# Minibinder variants against an anti-sigma factor antagonist

The target was an anti-sigma factor antagonist from Pseudonocardiaceae, possibly one domain of the full protein.

Target sequence: MLALSVESHRTGCAVVDVAGELDLTGARKVLEKLDRLIAEGRVRVVLDMSGVSFCGAQAMSVLVRTRARAQREGGWLRLAAVPPHVRRVFVRTDLDRLFPHYPDVASAASGRSVSAPAPRVPEQKSGT

Starting binder, a 64-residue minibinder: MVIFTEEDLEVLKKILKYAVEFMIKHKDDPEKAIRYFKQAYFIVIKSGNEELMEYFIELLRENA

The predicted pose of the binder on its target:
Amino acid sequence: MLALSVESHRTGCAVVDVAGELDLTGARKVLEKLDRLIAEGRVRVVLDMSGVSFCGAQAMSVLVRTRARAQREGGWLRLAAVPPHVRRVFVRTDLDRLFPHYPDVASAASGRSVSAPAPRVPEQKSGT
Amino acid sequence: MVIFTEEDLEVLKKILKYAVEFMIKHKDDPEKAIRYFKQAYFIVIKSGNEELMEYFIELLRENA
């Protein structure tokens, strides 16, 4: 069973919350929702995947297709809070190369991905 | 119509191969094998991309 909800983020993008299984039925449901948003002019989309229990191959292909479509319309598709077990499959298929890691919706909305650790600045301490 | 970059297609091929691997893994269970074949077929057909279709055919031949 898959649950979808849509909210507007204060930055102006759409946030789609996905919970459940992204199997055959779920993949079609997500595709229909995302296609509708893009057709309505909502071409900047964050997909919150924190509640996803399973992500099958069709759903992964839908993500690639929708990202390409959004980019052609001048927008983007970003994934937030992809669970570790789902991310492992993304790495196996190189899907993670198309979708930088965003730990939460706020970071995805702003486009601040976790691609490398921030440089560490030594802390100034007396006696250390 | 969706236009895929070369990198998009490389990723789609790996996703397709992943789906075909599940189909092969479950070849002794016809209902599961058909379900995974439908997943692979969906990927190819929705892409509308001839290179991906040719790759799909190659994968099937290699695992015949």

All structures and binding effects below were computed, not measured, and any of them could be wrong.

## 1. E7K, L12F, E21R

All three replacements fell on the binder's first helix. In the parent, Glu7 lay against the target's Leu98, Leu12 sat between the target's Ser61 and Val64, and Glu21 formed a salt bridge with the target's Arg92.

For the E7K, L12F, E21R variant, the interface with the target was predicted to bind much worse. The model found no binding arrangement it trusted, so no new contacts could be read. E21R probably contributed, since it set a positive charge where an acid had faced Arg92, but the three effects could not be separated. The parent stayed as it was.

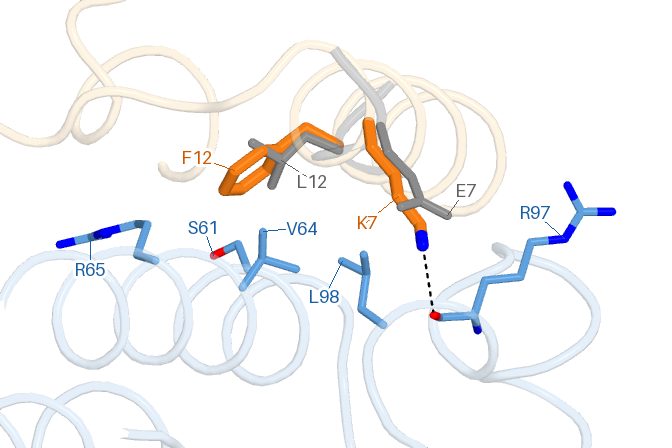
Close-up of E7K and L12F with target residues Ser61, Val64, Arg65, Arg97 and Leu98; the old side chains are gray, the new ones orange and the target's residues blue. Only one of the repeated predictions is pictured each time, with dashes for its possible hydrogen bonds; only those that persist from model to model count as bonds in the text.

## 2. D8V, Y18D, F42T

Asp8 and Tyr18 were on the binder's first helix and Phe42 on its second. Asp8 touched the target's Val64 and formed a salt bridge with its Arg67. Tyr18 contacted Met60, Val89, Arg92 and Thr93 of the target, and Phe42 contacted its Gln58 and Val62.

Our model estimated that D8V, Y18D, F42T strongly diminished binding. Again no trustworthy arrangement emerged. The variant gave up a charge partner for Arg67 and two aromatic rings at once, a likely cause, though the share of each was unknown. The parent was kept.

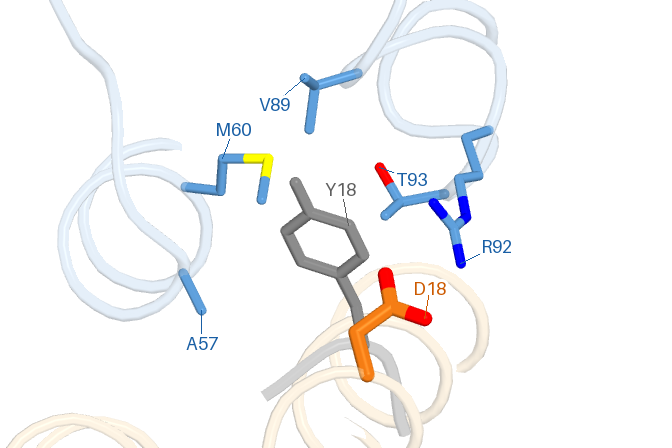
Close-up of Y18D, with the variant laid onto the earlier design's pose, and target residues Ala57, Met60, Val89, Arg92 and Thr93.

## 3. E7V, Q39L

Both replacements put a hydrophobic side chain in place of a polar one. Glu7, on helix 1, had touched the target's Leu98; Gln39, on helix 2, had touched its Gln58.

The modeled complex suggested that E7V, Q39L, versus the parent, greatly loosened binding to the target. The model did not settle on a reliable arrangement. Each old residue had only one target contact, so the contacts alone did not explain so large a predicted loss. The parent did not change.

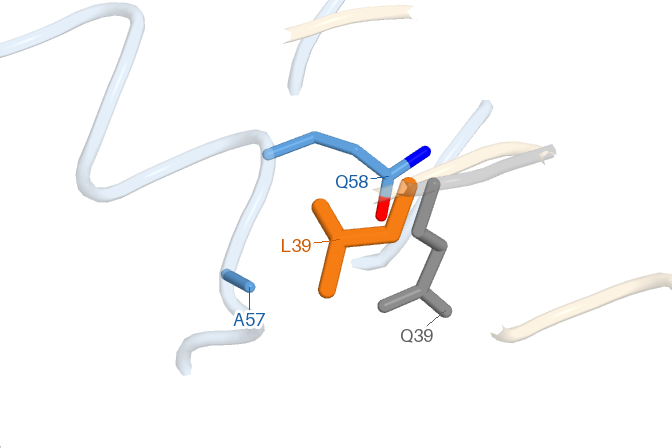
Close-up of Q39L, with the variant laid onto the earlier design's pose, and target residues Ala57 and Gln58.

## 4. M1S, E10K

Met1 sat in the loop at the start of the binder and Glu10 on helix 1. Neither had a steady contact with the target.

Variant M1S, E10K -> predicted affinity gain. Ser1 and Lys10 made no steady contact with the target either, so the interface offered no explanation, and the two replacements could not be ranked against each other. Both were carried forward, and this variant became the parent.

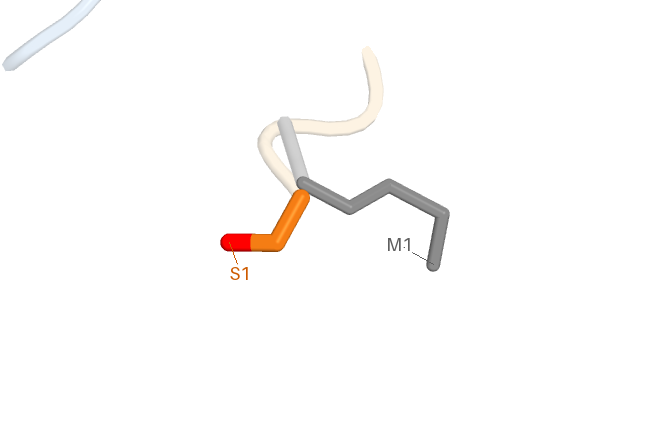
Close-up of M1S; no target residue is close enough to be drawn.

## 5. A19G, F42I

Ala19, on helix 1, just grazed the target's Ala57. Phe42, on helix 2, lay against the target's Leu24, Gln58 and Val62.

In the A19G, F42I variant, recognition of the target was predicted to be far poorer than in the parent. Gly19 had no steady contact. Ile42 kept Leu24 and Gln58 but lost Val62, and the binder's Lys46 lost its contact with the target's Leu31. Isoleucine lacks phenylalanine's broad ring, which may have left this patch less well covered; A19G could also have contributed. The parent remained in place.

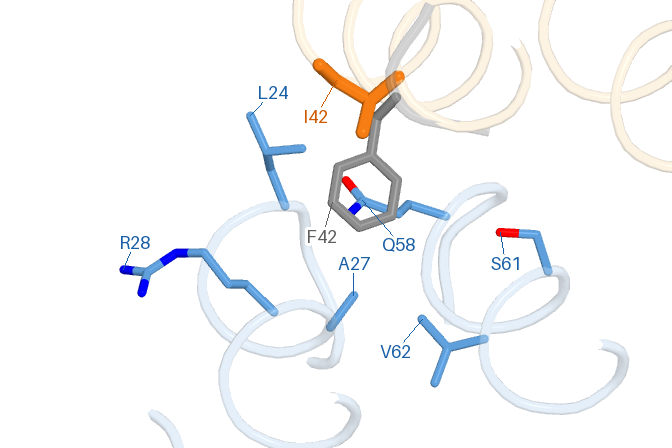
Close-up of F42I with target residues Leu24, Ala27, Arg28, Gln58, Ser61 and Val62.

## 6. I3V, D8E, V11I

These were conservative replacements. Ile3, in the first loop, lightly touched the target's Ala68 and Arg72. Asp8 contacted Val64 and paired with Arg67 of the target, while Val11 lay against its Asp94, Leu95 and Leu98.

For the I3V, D8E, V11I variant, the interface with the target was predicted to bind about as well as before. Val3 kept only a light touch on Arg72. Glu8 held both the Val64 contact and the Arg67 salt bridge and added Leu98, and Ile11 kept all three of its contacts. Preserving the charge at position 8 and the hydrophobic character at 11 probably explained the parity. The parent was retained.

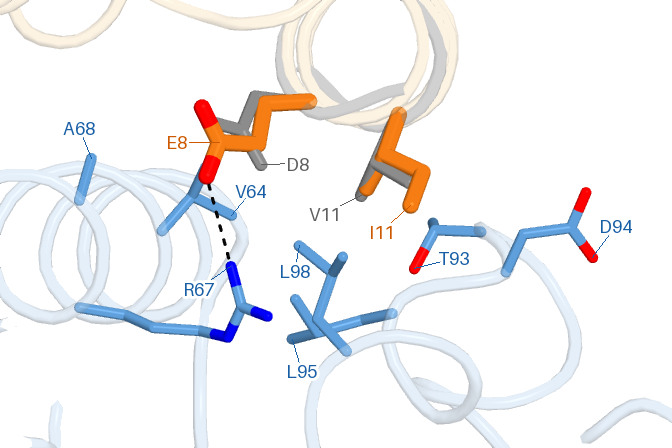
Close-up of D8E and V11I with target residues Val64, Arg67, Ala68, Thr93, Asp94, Leu95 and Leu98.

## 7. Y18E, F42Y

Tyr18 touched the target's Met60, Val89, Arg92 and Thr93. Phe42 touched its Leu24, Gln58 and Val62.

Our model estimated that Y18E, F42Y diminished binding. Glu18 gained a salt bridge with Arg92 and still reached Thr93, but lost Met60 and Val89. Tyr42 kept Leu24 and Gln58 and lost Val62. The new salt bridge apparently did not make up for the hydrophobic contact given up, though the two positions were not tested apart. The parent was unchanged.

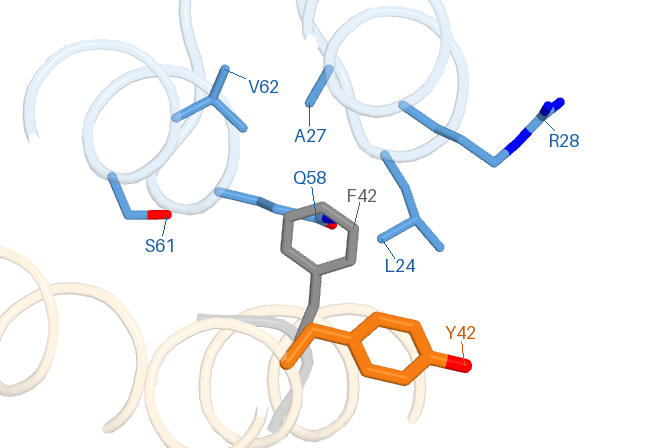
Close-up of F42Y with target residues Leu24, Ala27, Arg28, Gln58, Ser61 and Val62.

## 8. E21D, K46L

Glu21, on helix 1, formed a salt bridge with the target's Arg92. Lys46, on helix 2, lay against the target's Leu31, and its backbone formed a hydrogen bond to the target's Arg65.

The modeled complex suggested that E21D, K46L, versus the parent, tightened binding to the target. Asp21 had no steady contact, so the salt bridge was gone. Leu46 touched Leu31, Val62 and Arg65, without the backbone hydrogen bond. Removing a positive charge from beside Arg65 may have helped, but no variant isolated it from E21D. Both replacements were carried forward into a new parent.

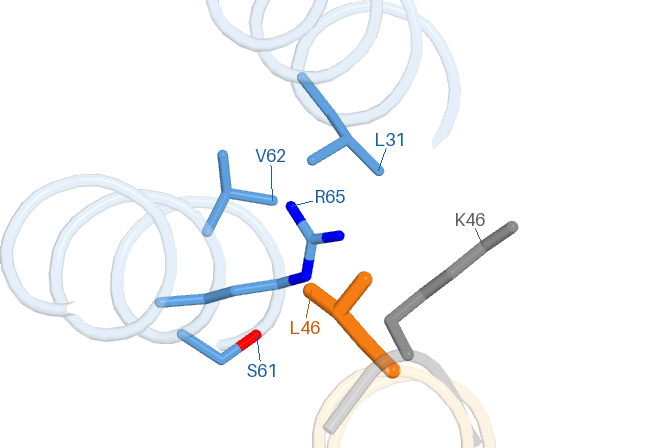
Close-up of K46L with target residues Leu31, Ser61, Val62 and Arg65.

## 9. I3K, V11I

Ile3 lay against the target's Arg72, and Val11 against its Asp94, Leu95 and Leu98.

Variant I3K, V11I -> predicted affinity parity, or close to it. Lys3 left Arg72 and only brushed the target's Ala68, while Ile11 kept every contact of the valine. Elsewhere, the binder's Gln39 gained contact with the target's Ala57 and a side-chain hydrogen bond to that residue's backbone. This may have offset the weaker hold at position 3. The parent stood.

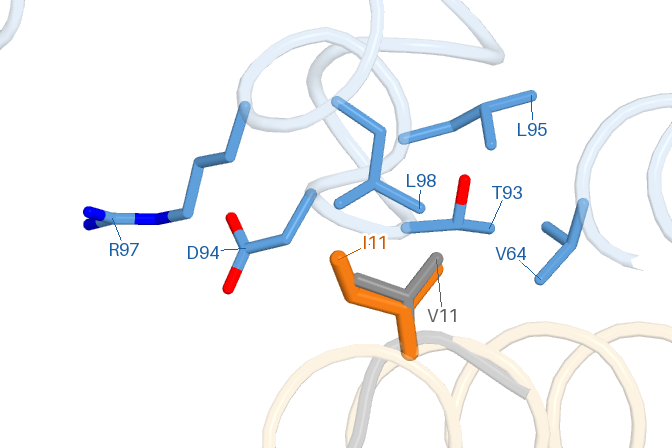
Close-up of V11I with target residues Val64, Thr93, Asp94, Leu95, Arg97 and Leu98.

## 10. D8Y, Y18R

Asp8 touched the target's Val64 and formed a salt bridge with its Arg67. Tyr18 spanned the target's Met60, Val89, Arg92 and Thr93.

In the D8Y, Y18R variant, recognition of the target was predicted to be far poorer than in the parent, with no dependable arrangement to inspect. Charge offered a plausible reason: D8Y removed Arg67's acidic partner, and Y18R brought a positive side chain toward Arg92. How much each mattered was unresolved. The parent carried on unaltered.

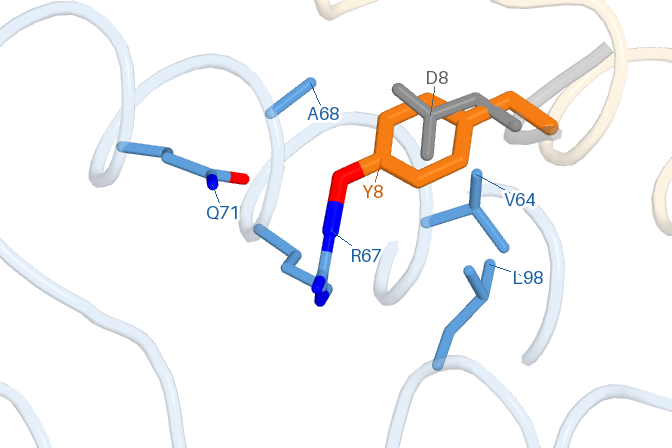
Close-up of D8Y with target residues Val64, Arg67, Ala68, Gln71 and Leu98.

## 11. L12Y, A19R, L46I

Leu12 contacted the target's Ser61 and Val64, Ala19 grazed its Ala57, and Leu46 lay against its Leu31, Val62 and Arg65.

For the L12Y, A19R, L46I variant, the interface with the target was predicted to bind much worse, and the model reached no credible arrangement. A19R put a long, charged side chain where a small one had sat close to Ala57, so crowding was a reasonable suspicion. The other two replacements could not be cleared or blamed. The parent was kept.

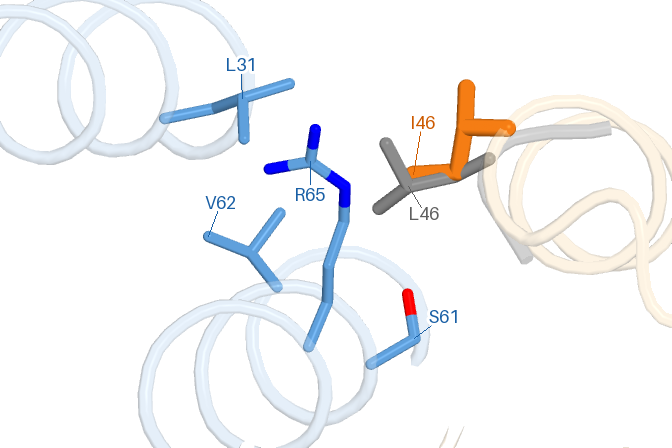
Close-up of L46I, with the variant laid onto the earlier design's pose, and target residues Leu31, Ser61, Val62 and Arg65.

## 12. K14N, L46Q

Lys14, on helix 1, touched the target's Thr93 and Asp94 and formed a salt bridge with Asp94. Leu46 touched the target's Leu31, Val62 and Arg65.

Our model estimated that K14N, L46Q left binding about unchanged. Asn14 replaced the salt bridge with hydrogen bonds to Asp94 and to the backbone of Thr93. Gln46 made only light contacts. The binder's Phe42 lost Leu24 and Val62, while its Lys38 and Gln39 gained Leu24 and Gln39 bonded to the backbone of Ala57. These gains probably balanced the losses. The parent did not move.

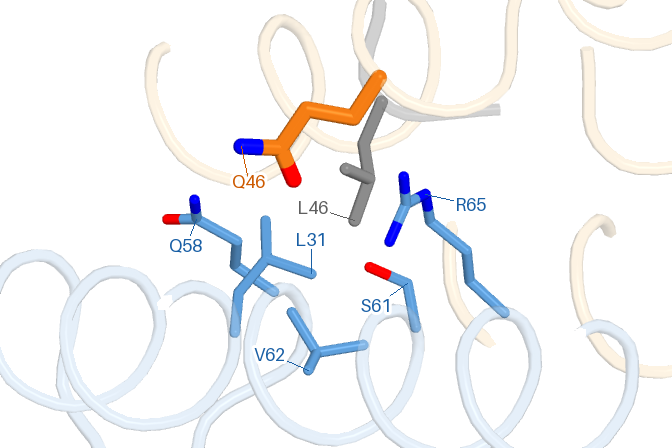
Close-up of L46Q with target residues Leu31, Gln58, Ser61, Val62 and Arg65.

## 13. S1D, E7R

Ser1 made a hydrogen bond through its backbone to the target's Arg72, and Glu7 lay against the target's Leu98.

The modeled complex suggested that S1D, E7R, versus the parent, made little difference to binding. Asp1 lost the hydrogen bond. Arg7 stayed against Leu98 and its side chain gained a hydrogen bond to the backbone of the target's Arg97, which may have compensated. The earlier failures containing E7K or E7V therefore could not be put down simply to losing the acid. The parent was retained.

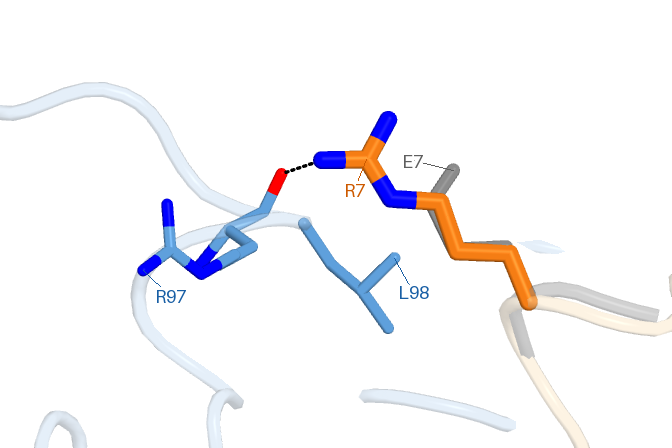
Close-up of E7R with target residues Arg97 and Leu98.

## 14. V2I, I3V, Q39R

Val2 lay against the target's Arg65 and Ala68, Ile3 against its Arg72, and Gln39 against its Gln58.

Variant V2I, I3V, Q39R -> predicted affinity near parity. Ile2 moved to the target's Arg69, Val3 lightly touched Ala68 and Arg72, and Arg39 kept Gln58. The loop stayed hydrophobic and position 39 stayed polar, which probably accounted for the small effect. The parent remained.

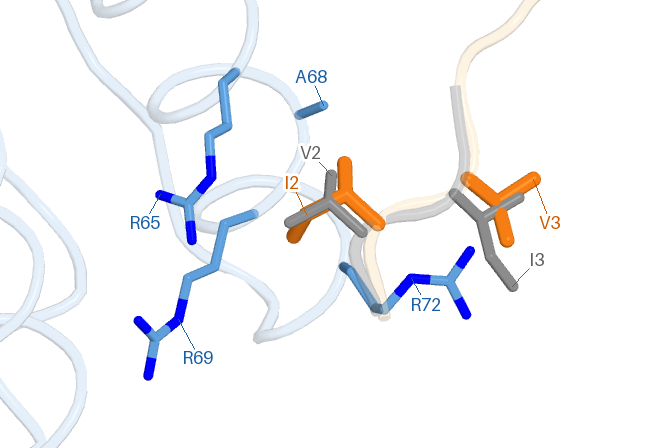
Close-up of V2I and I3V with target residues Arg65, Ala68, Arg69 and Arg72.

## 15. L12K, A19M

Leu12 sat against the target's Ser61 and Val64, and Ala19 just met its Ala57.

In the L12K, A19M variant, recognition of the target was predicted to be far poorer than in the parent, and no arrangement was reliable. L12K put a charge where a hydrophobic side chain had met Val64, a likely handicap, but A19M also added bulk near Ala57. The parent held its place.

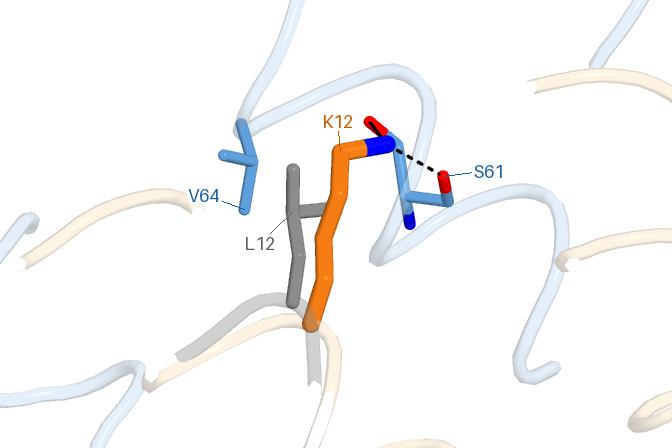
Close-up of L12K with target residues Ser61 and Val64.

## 16. V11S, K14P

Val11 touched the target's Asp94, Leu95 and Leu98. Lys14 touched its Thr93 and Asp94, with a salt bridge to the latter.

For the V11S, K14P variant, the interface with the target was predicted to bind much worse. Ser11 kept only Leu98, and Pro14 only Thr93. Proline tends to disrupt a helix, which may have mattered more than the lost salt bridge, since K14N had also lost it at little predicted cost. V11S may have added to the damage. The parent was unchanged.

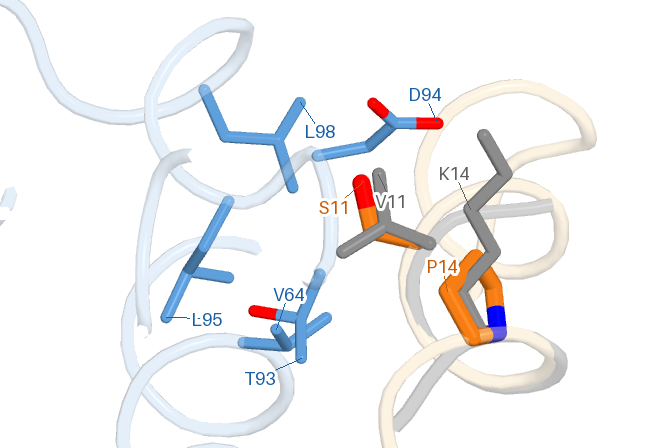
Close-up of V11S and K14P with target residues Val64, Thr93, Asp94, Leu95 and Leu98.

## 17. F42H, I43Y

These neighbors sat on helix 2. Phe42 touched the target's Leu24, Arg28, Gln58 and Val62; Ile43 touched its Ala57, Gln58 and Ser61.

Our model estimated that F42H, I43Y strongly diminished binding. His42 had no steady contact, and Tyr43 kept only Ser61. The binder's Phe4, Gln39 and Leu46 also lost their contacts with Ala68, Gln58 and Leu31. Histidine is more polar than phenylalanine and may have suited this largely hydrophobic patch poorly, but I43Y could have done equal harm. The parent stayed.

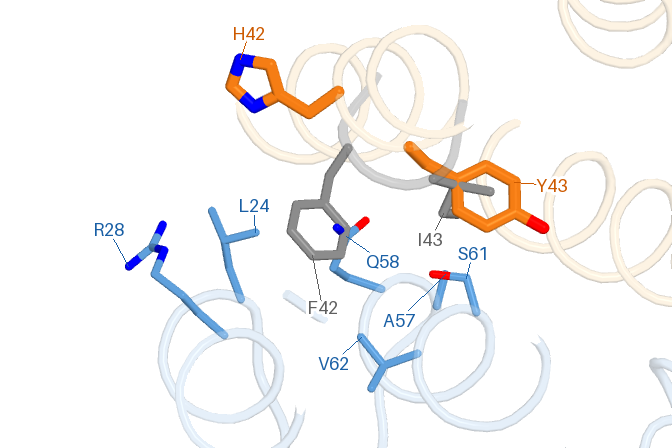
Close-up of F42H and I43Y with target residues Leu24, Arg28, Ala57, Gln58, Ser61 and Val62.

## 18. I3Y, I43K

Ile3 lay against the target's Arg72. Ile43 touched its Ala57, Gln58 and Ser61.

The modeled complex suggested that I3Y, I43K, versus the parent, greatly loosened binding to the target. The binder shifted in its pose. Tyr3 kept Arg72, but Lys43 had no steady contact. Phe42 lost Leu24 and Arg28, and Gln39 lost Gln58; new contacts from the binder's Tyr41 to Gln58 and Ile45 to Ser61 did not compensate. A charged lysine in place of isoleucine was the likelier problem, though not a proven one. The parent was kept.

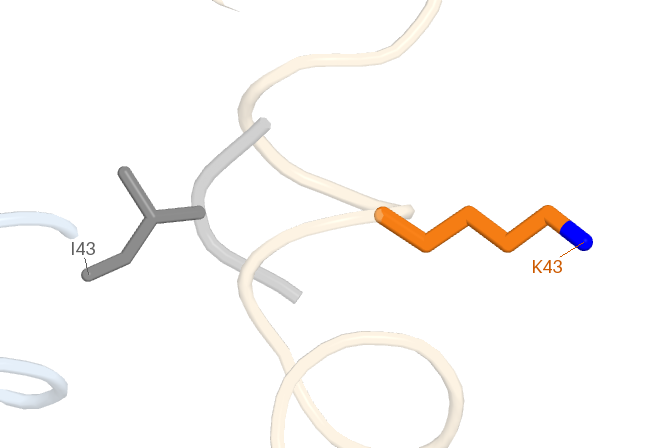
Close-up of I43K, with the old binder laid onto the new pose; no target residue is close enough to be drawn.

## 19. F4Y, R35N, I43V

Phe4, in the first loop, touched the target's Val64, Arg65 and Ala68. Arg35, on helix 2, had no steady contact, and Ile43 touched the target's Ala57, Gln58 and Ser61.

Variant F4Y, R35N, I43V -> predicted affinity gain. Tyr4 kept all three contacts, Asn35 still had none, and Val43 kept Ala57 and Ser61. The binder's Val2 gained Arg69, Leu46 gained Ser61, and Gln39 gained a side-chain hydrogen bond to the backbone of Ala57, while Phe42 lost Arg28. The added contacts may have outweighed the losses, but credit could not be divided. All three replacements were carried forward.

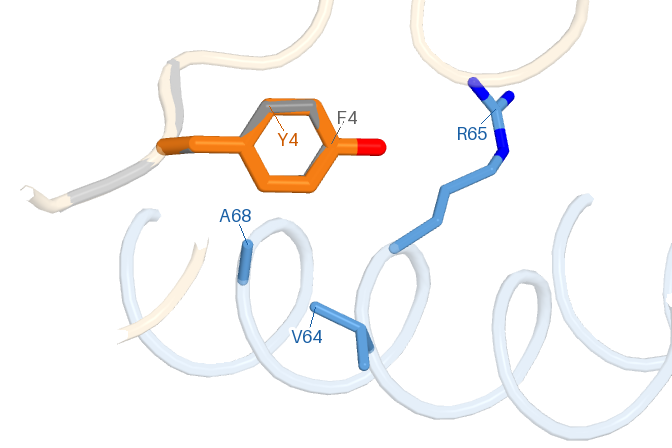
Close-up of F4Y with target residues Val64, Arg65 and Ala68.

## Best design

The last variant was the overall best, and was predicted to bind far better than the starting design. It combined M1S, F4Y, E10K, E21D, R35N, I43V and K46L.

Best design sequence: SVIYTEEDLKVLKKILKYAVDFMIKHKDDPEKAINYFKQAYFVVILSGNEELMEYFIELLRENA

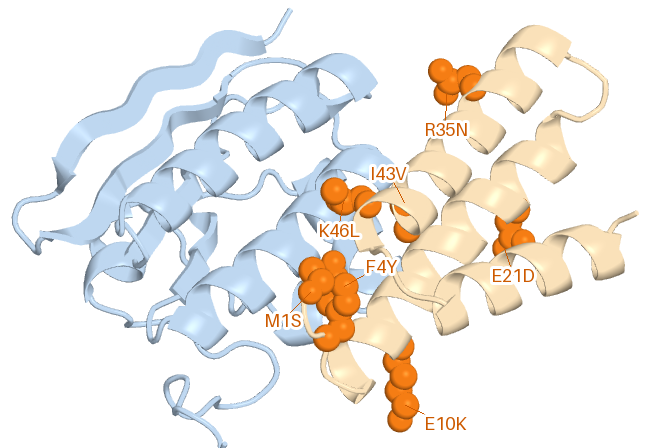
The whole final complex, with the target pale blue, the binder pale orange and the side chains that differ from the start shown as orange spheres.

## What this target wants from a binder

The predictions favored a hydrophobic core flanked by a few well-placed polar groups. Most lessons keep some doubt, because every variant combined replacements.

On helix 1, they favored leucine at 12, against Ser61 and Val64, and tyrosine at 18, across Met60, Val89, Arg92 and Thr93. Every variant that changed either one was predicted to be worse. Position 11 accepted valine or isoleucine; serine appeared only in a failed pair. Position 19 was best left as alanine, since glycine, arginine and methionine all came in losing combinations.

On helix 2, phenylalanine at 42 was favored over threonine, isoleucine, tyrosine and histidine. Position 43 suited isoleucine or valine, while tyrosine and lysine accompanied large losses. Leucine at 46 arrived with a gain, yet glutamine was tolerated.

For charge, an acid at 8 was favored to pair with Arg67. Lysine or asparagine at 14 could serve Thr93 and Asp94, but proline there was a poor bet. The acid at 21 could lose its salt bridge with Arg92 without an overall penalty.

The edges were more forgiving: position 2 accepted isoleucine, position 3 valine or lysine, position 7 arginine, and position 39 arginine. The predictions advise against placing positive charge at 12, 18 or 43, and against altering several core residues together.